Designing a minibinder for an Arf-GAP domain-containing protein

How can a small helical protein cover a surface that is partly oily and partly polar? This site on an Arf-GAP domain-containing protein mixes hydrophobic side chains with acidic groups and exposed loop backbone. Burying hydrophobic surface is generally favorable, but polar groups that lose their water need new partners.

Target sequence: SAAEPYKVLSRTVQRLPGNDVCCDCGSSEPTWLSTNLGILTCIECSGIHREMGVHISRIQSLELDKLGTSELLLAKNVGNNTNAIISFFMAESIVYI

Starting binder, 63 residues: SAEKKRKIIFLKVKMILLFQRYQAVQARRRRNGGDDEEAIAEEREIMRQMMETIEEHRRVARQ

This is the structural model for those sequences.
């Protein structure tokens, strides 16, 4: 069913390089996902994201919520490392340009 | 401190959102070629906001 591909994809996202630690604080076992930003966070940092509002960061739990396939595919294609690398590259490009 | 942590997380999220906007503007420039002056101006404004965000992050991190 849709739940079985969902669980496989969720585990795949969690195993991506860099997704084994919280994007914000580096804590282990980041089981919360910002579905619009494509980053994983720990429960403490997920609360801070929720305080900012769904327009800024839409937080859901990989363990407790049923996430859609499209949300998980974004997280698979982006992830914690991709956002960090892209931000670093863009900062250098801004300085260079 | 908890306040410092909240500020740092907000600034990092702001950078991610600015980068997403930057990617959209770059895609628009590729489609329209070199004389899309509105896209060029928006790109410069995004870069300015990114620089301001980086500087604010540095100030907060030093506290």

All structures and binding effects here are computed predictions rather than experimental measurements. Each candidate is made from the best design so far, called the template, and compared with it. Mutations are always in the binder.

1. Is G34E likely to make the binder stickier toward the target? No, predicted binding is about the same, and the template is kept. Position 34 lies in a binder loop, where neither glycine nor glutamate makes lasting contact with the target. The added charge probably has nothing to act on.

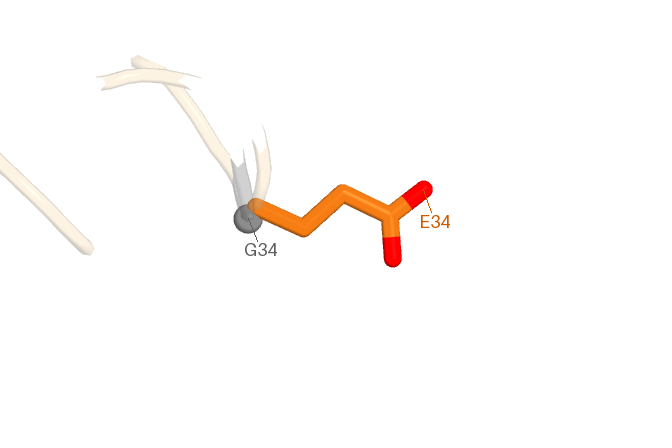
G34E, with the old binder overlaid on the new pose, the old residue gray and the new orange; target residues, blue in other close-ups, are too distant to appear. Throughout, dashed lines are the polar contacts of just the one model drawn; only those that persist from model to model count as bonds in the text.

2. Consider F19L. Does it raise, lower, or preserve binding? It is predicted to preserve it, and the template stays. On binder helix 1, leucine rests against target I86 just as phenylalanine does, so a smaller hydrophobic group seems sufficient. Binder K12 gains a hydrogen bond to target S87, and binder I16 reaches target I86, without evident benefit.

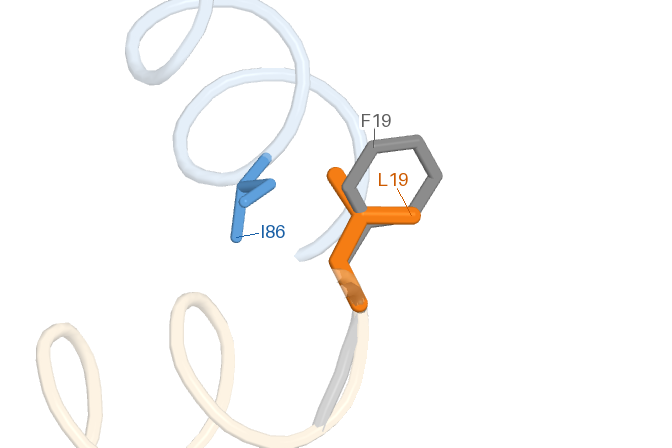
F19L beside target I86, with the old binder overlaid on the new pose.

3. Is the candidate with Q20H and M51Q an upgrade or a downgrade? A predicted downgrade, so it is dropped. Q20, on binder helix 1, hydrogen-bonds to the backbone of target N36, whereas histidine only grazes target L37. Position 51, on helix 2, has no stable target contact before or after. Binder I16 gains contact with target I86. The lost hydrogen bond is a plausible cause, but the mutations are not tested separately.

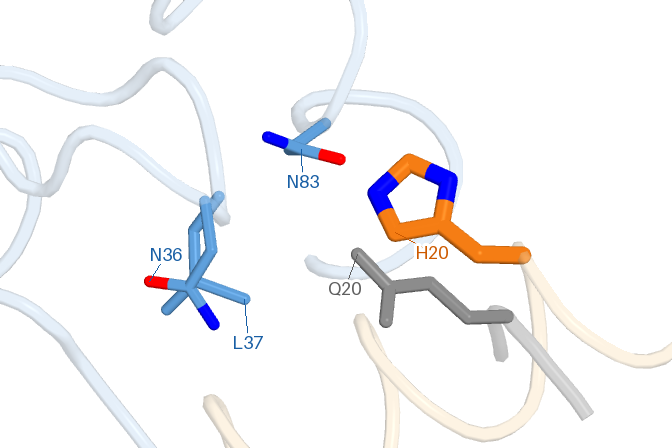
Q20H with target N36, L37 and N83.

4. Does the K5I candidate lose affinity for the target? Yes, computed affinity falls, and lysine is retained. K5, on binder helix 1, forms a salt bridge with target E44. Isoleucine is shorter and uncharged and finds no lasting partner, which suggests that the charge pairing is useful.

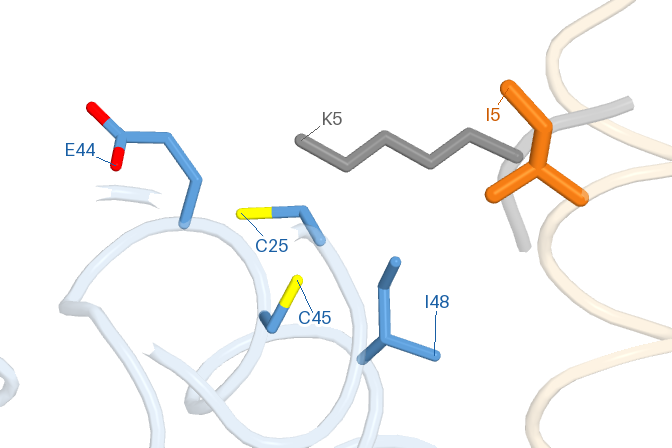
K5I with target C25, E44, C45 and I48.

5. Is L17V likely to make the binder stickier? No, it is predicted to be less sticky, so leucine stays. From binder helix 1, L17 spans target L37 and I56, while the shorter valine reaches only L37. The binder also shifts: its V13 trades target L37 for H49, and its Q20 moves its hydrogen bond from the backbone of target N36 to that of L37. Leucine's reach may help seat the helix.

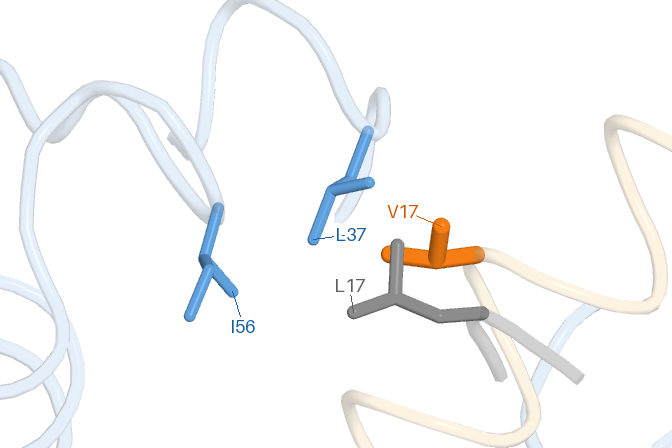
L17V with target L37 and I56.

6. Consider K12E. Does it raise, lower, or preserve binding? It lowers predicted binding and is not kept. K12, on binder helix 1, donates a hydrogen bond to the backbone of target C23. Glutamate cannot do this, and it brings negative charge close to target D24. The lost bond and likely repulsion seem to outweigh a new contact between binder I16 and target I86.

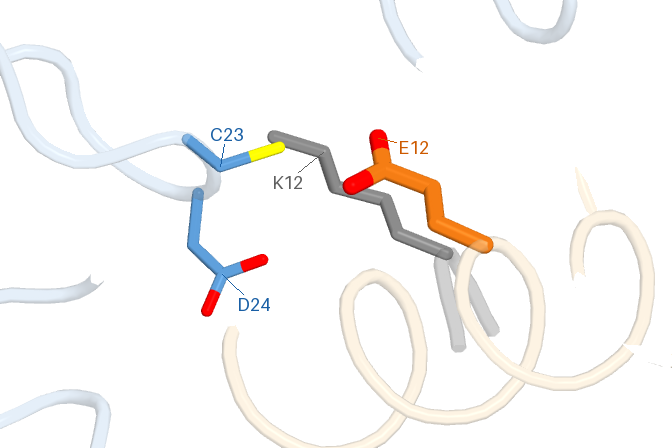
K12E with target C23 and D24.

7. Is L17G with F19Y an upgrade or a downgrade? A downgrade in modelled binding, leaving the template unchanged. Glycine, having no side chain, loses target I56 and scarcely meets L37, while tyrosine lies against target I85 instead of I86. Binder V13 and Q20 change partners much as with L17V, and binder I16 loses target N83. This fits a need for bulk at position 17, although the tyrosine may also contribute.

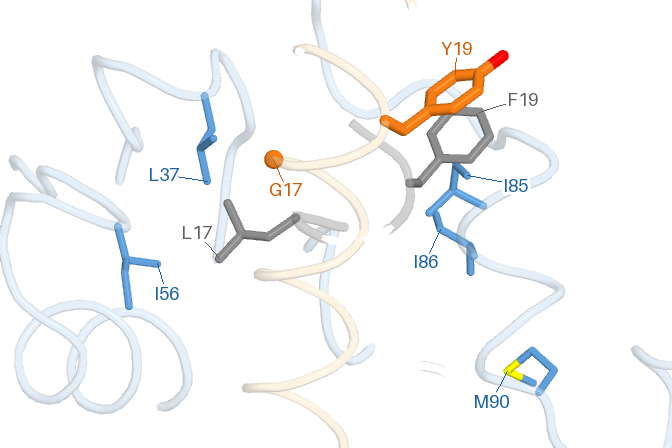
L17G and F19Y with target L37, I56, I85, I86 and M90.

8. Does the V13S candidate lose affinity? No, it shows a large predicted gain and becomes the template. Valine, on binder helix 1, presses against target L37 and M52, whereas serine only brushes L37, H49, M52 and I56. Meanwhile, binder I9 gains target H49, and binder F10 gains target I56. One interpretation is that branched valine acts as a wedge, and a smaller residue lets its neighbors settle closer.

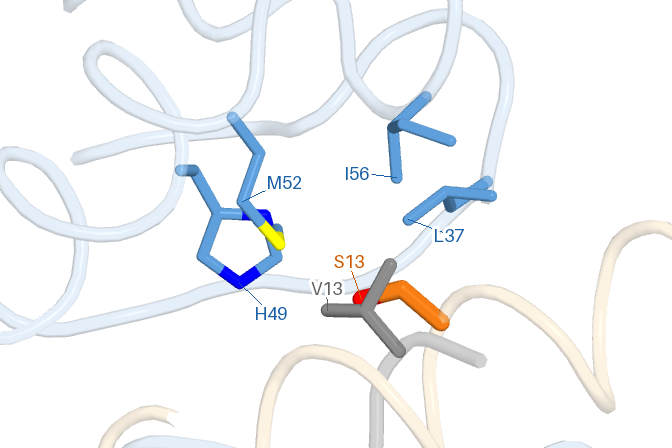
V13S with target L37, H49, M52 and I56.

9. Are K5F and I9R together likely to make the binder stickier? No, predicted binding is far weaker, and the V13S template stands. In that template, K5 pairs with target E44 and touches I48, while I9, also on helix 1, nestles among target D24, C45, I48 and H49. The candidate cannot be placed reliably, so its contacts are unknown. Removing a salt bridge and forcing a charge into a snug site could both hurt.

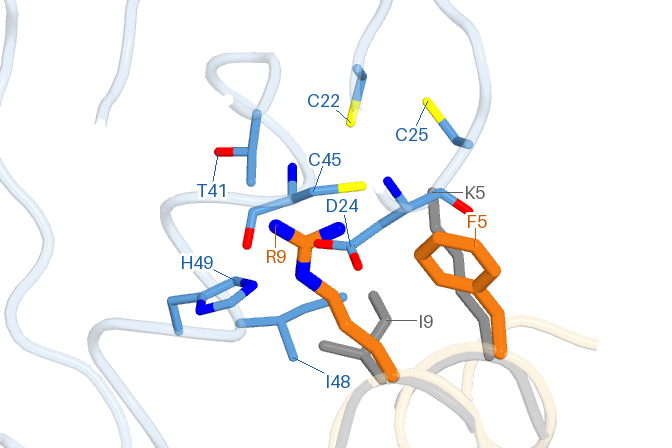
K5F and I9R overlaid on the template's pose, with target residues including D24, C45, I48 and H49.

10. Consider Q20S. Does it raise, lower, or preserve binding? It lowers computed binding, so glutamine remains. The hydrogen bond to the backbone of target N36 disappears, and serine finds no regular partner. Since histidine also misses this bond, polarity alone seems insufficient: glutamine's length and geometry probably matter.

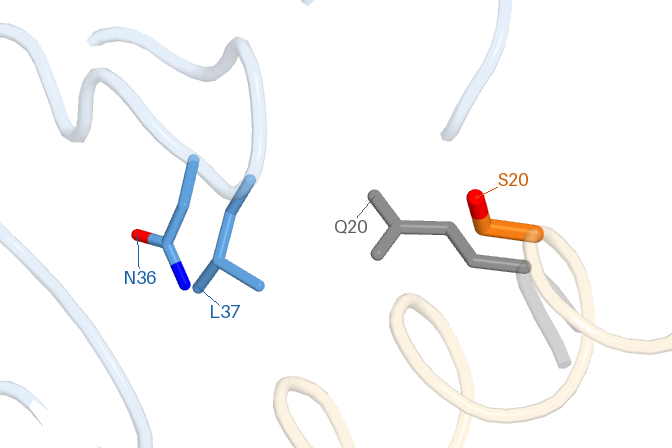
Q20S with target N36 and L37.

11. Is I9H with K12Q an upgrade or a downgrade? A large predicted downgrade, and neither is kept. A polar ring replaces the isoleucine lodged against target C45 and I48, and a neutral amide replaces the lysine bonded to the backbone of target C23. No dependable bound arrangement emerges, so the blame cannot be divided, though this candidate and the K5F and I9R pair both disturb position 9.

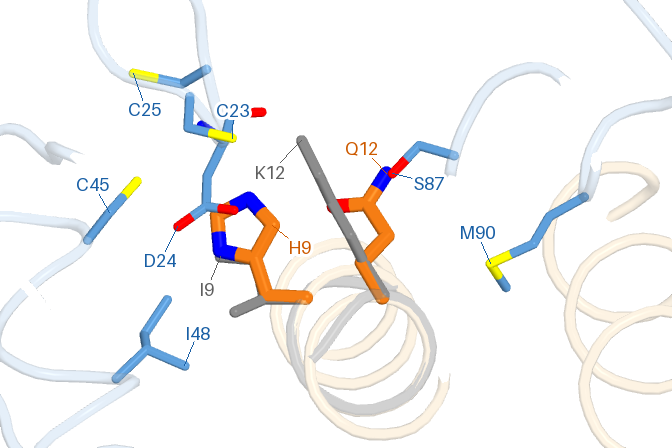
I9H and K12Q overlaid on the template's pose, with target residues including C23, D24, C45 and I48.

12. Does the I9M candidate lose affinity? Yes, modelled affinity drops, and isoleucine stays. Methionine keeps target D24, C45 and I48 but loses H49, and the salt bridge from binder K5 to target E44 also goes. Both side chains are hydrophobic, so isoleucine's compact, branched shape appears to matter too.

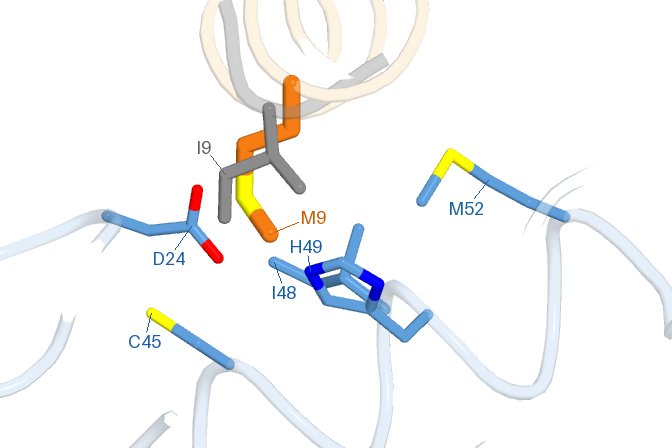
I9M with target D24, C45, I48, H49 and M52.

13. Are F10I and M15V likely to make the binder stickier? No, it is expected to be less sticky, and the pair is discarded. Both sit on binder helix 1. Isoleucine keeps phenylalanine's contact with target M52 but loses I56, while valine, like methionine, meets target I86 and M90. Binder S13 now rests against target M52. Shorter reach at position 10 may explain the result, but M15V could share responsibility.

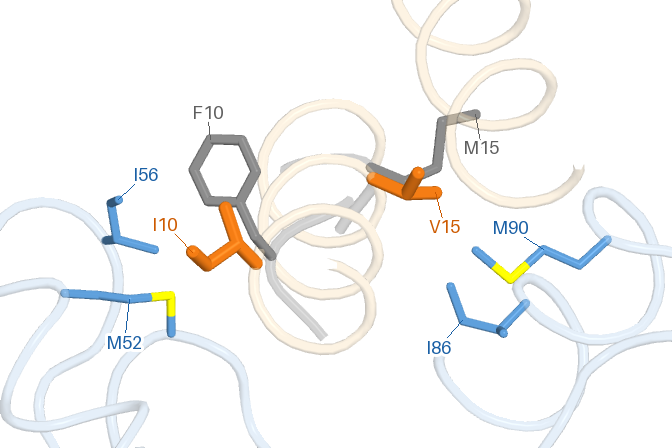
F10I and M15V with target M52, I56, I86 and M90.

14. Consider M15Y with I54F. Does the pair raise, lower, or preserve binding? It roughly preserves predicted binding, and the template is unchanged. Tyrosine gives up methionine's contacts with target I86 and M90, while position 54, on binder helix 2, moves from target M90 to E92. The contacts do not explain why these losses cost so little.

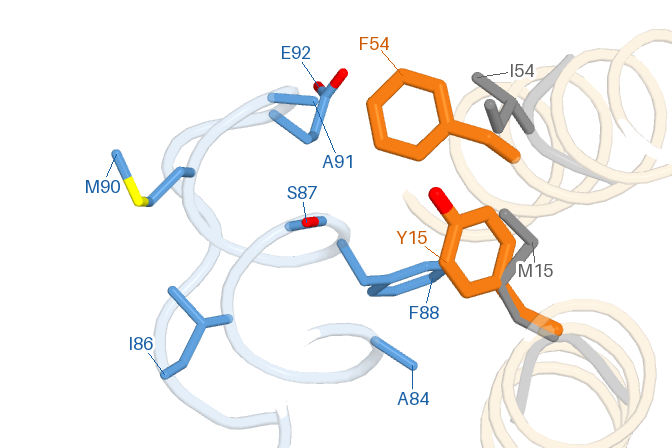
M15Y and I54F with target residues including I86, M90 and E92.

15. Is I54F alone an upgrade or a downgrade? Neither; it is a predicted sideways move and is not adopted. Phenylalanine exchanges target M90 for F89 and I94, and binder K12 gains a salt bridge with target D24. One set of hydrophobic contacts seems about as useful as the other.

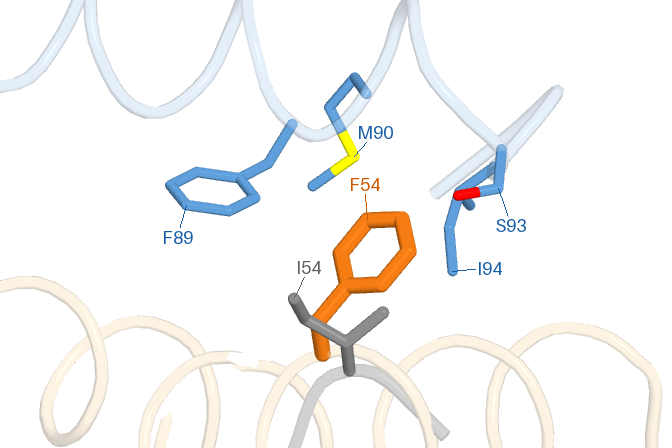
I54F with target F89, M90, S93 and I94.

16. Does the H57L candidate lose affinity? No, computed affinity is about the same, and the template stays. Histidine and leucine both lean on target M90 from binder helix 2, suggesting that either can cover it. New contacts elsewhere, from binder K5 and I8 to target I97 and from binder I9 to target M52, bring no clear advantage.

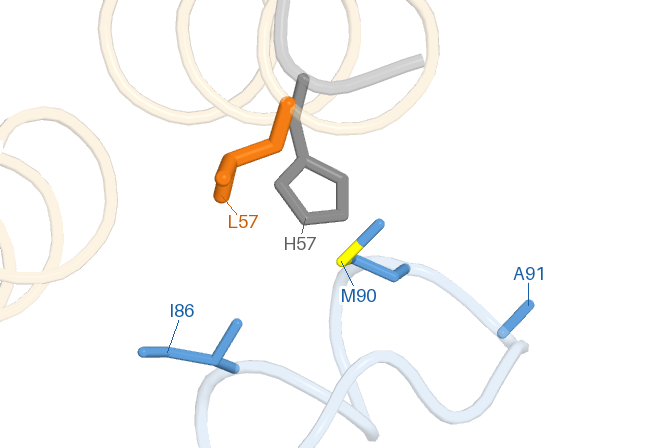
H57L with target I86, M90 and A91.

17. Are M15L and M50K likely to make the binder stickier? Yes, it is predicted to be stickier, and this candidate becomes the template. Leucine retains methionine's contacts with target I86 and M90. On binder helix 2, M50 has no lasting target partner, but lysine lies along target F89 and hydrogen-bonds to its backbone, a role suited to a hydrocarbon stem with an amino tip. Binder Y22 also gains target F89, and binder K12 forms a salt bridge with target D24. These additions plausibly help, although neither mutation is tested alone.

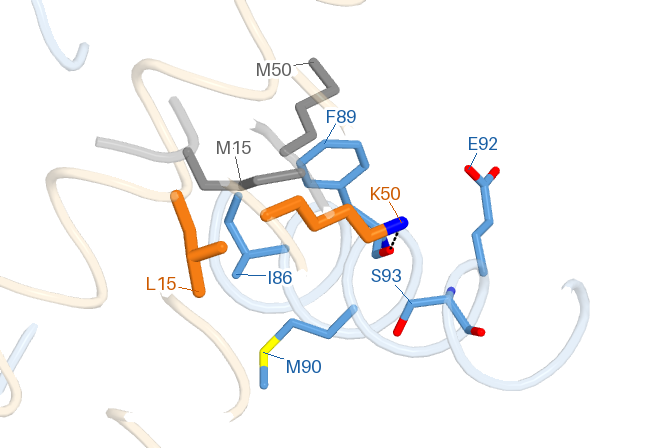
M15L and M50K with target I86, F89, M90, E92 and S93.

The best design overall carries V13S, M15L and M50K. Its interface is modelled with confidence, and it is predicted to bind far better than the starting binder.

Final sequence: SAEKKRKIIFLKSKLILLFQRYQAVQARRRRNGGDDEEAIAEEREIMRQKMETIEEHRRVARQ

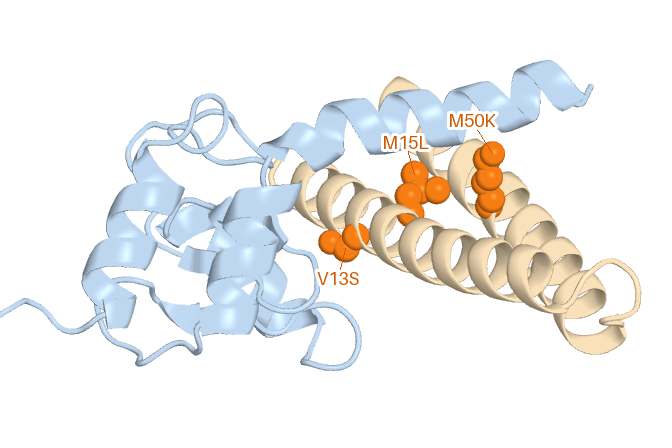
The final complex, with the target pale blue, the binder pale orange and the side chains changed by V13S, M15L and M50K as orange spheres.

What does this target want from a binder? The predictions favor an interface carried mainly by binder helix 1, with a small serine at position 13 among larger hydrophobic residues. Branched I9 fits against target C45, I48 and H49, and L17 spans target L37 and I56. F10 covers target M52 and I56, although its only replacement comes paired with another mutation. Binder L15, I16 and F19 extend the hydrophobic face toward the target helix bearing I86, with leucine also tolerated at position 19.

Around this face, the predictions favor long polar side chains: binder K5 for target E44, K12 for the target's C23 backbone and D24, and Q20 for the target's N36 backbone. Binder K50, at target F89, is favored in combination with L15, while positions 34, 54 and 57 tolerate the replacements tried. The predictions argue against shortening position 17 or 20, replacing I9, restoring valine at position 13, removing the positive charge at position 5, or placing a negative charge beside target D24.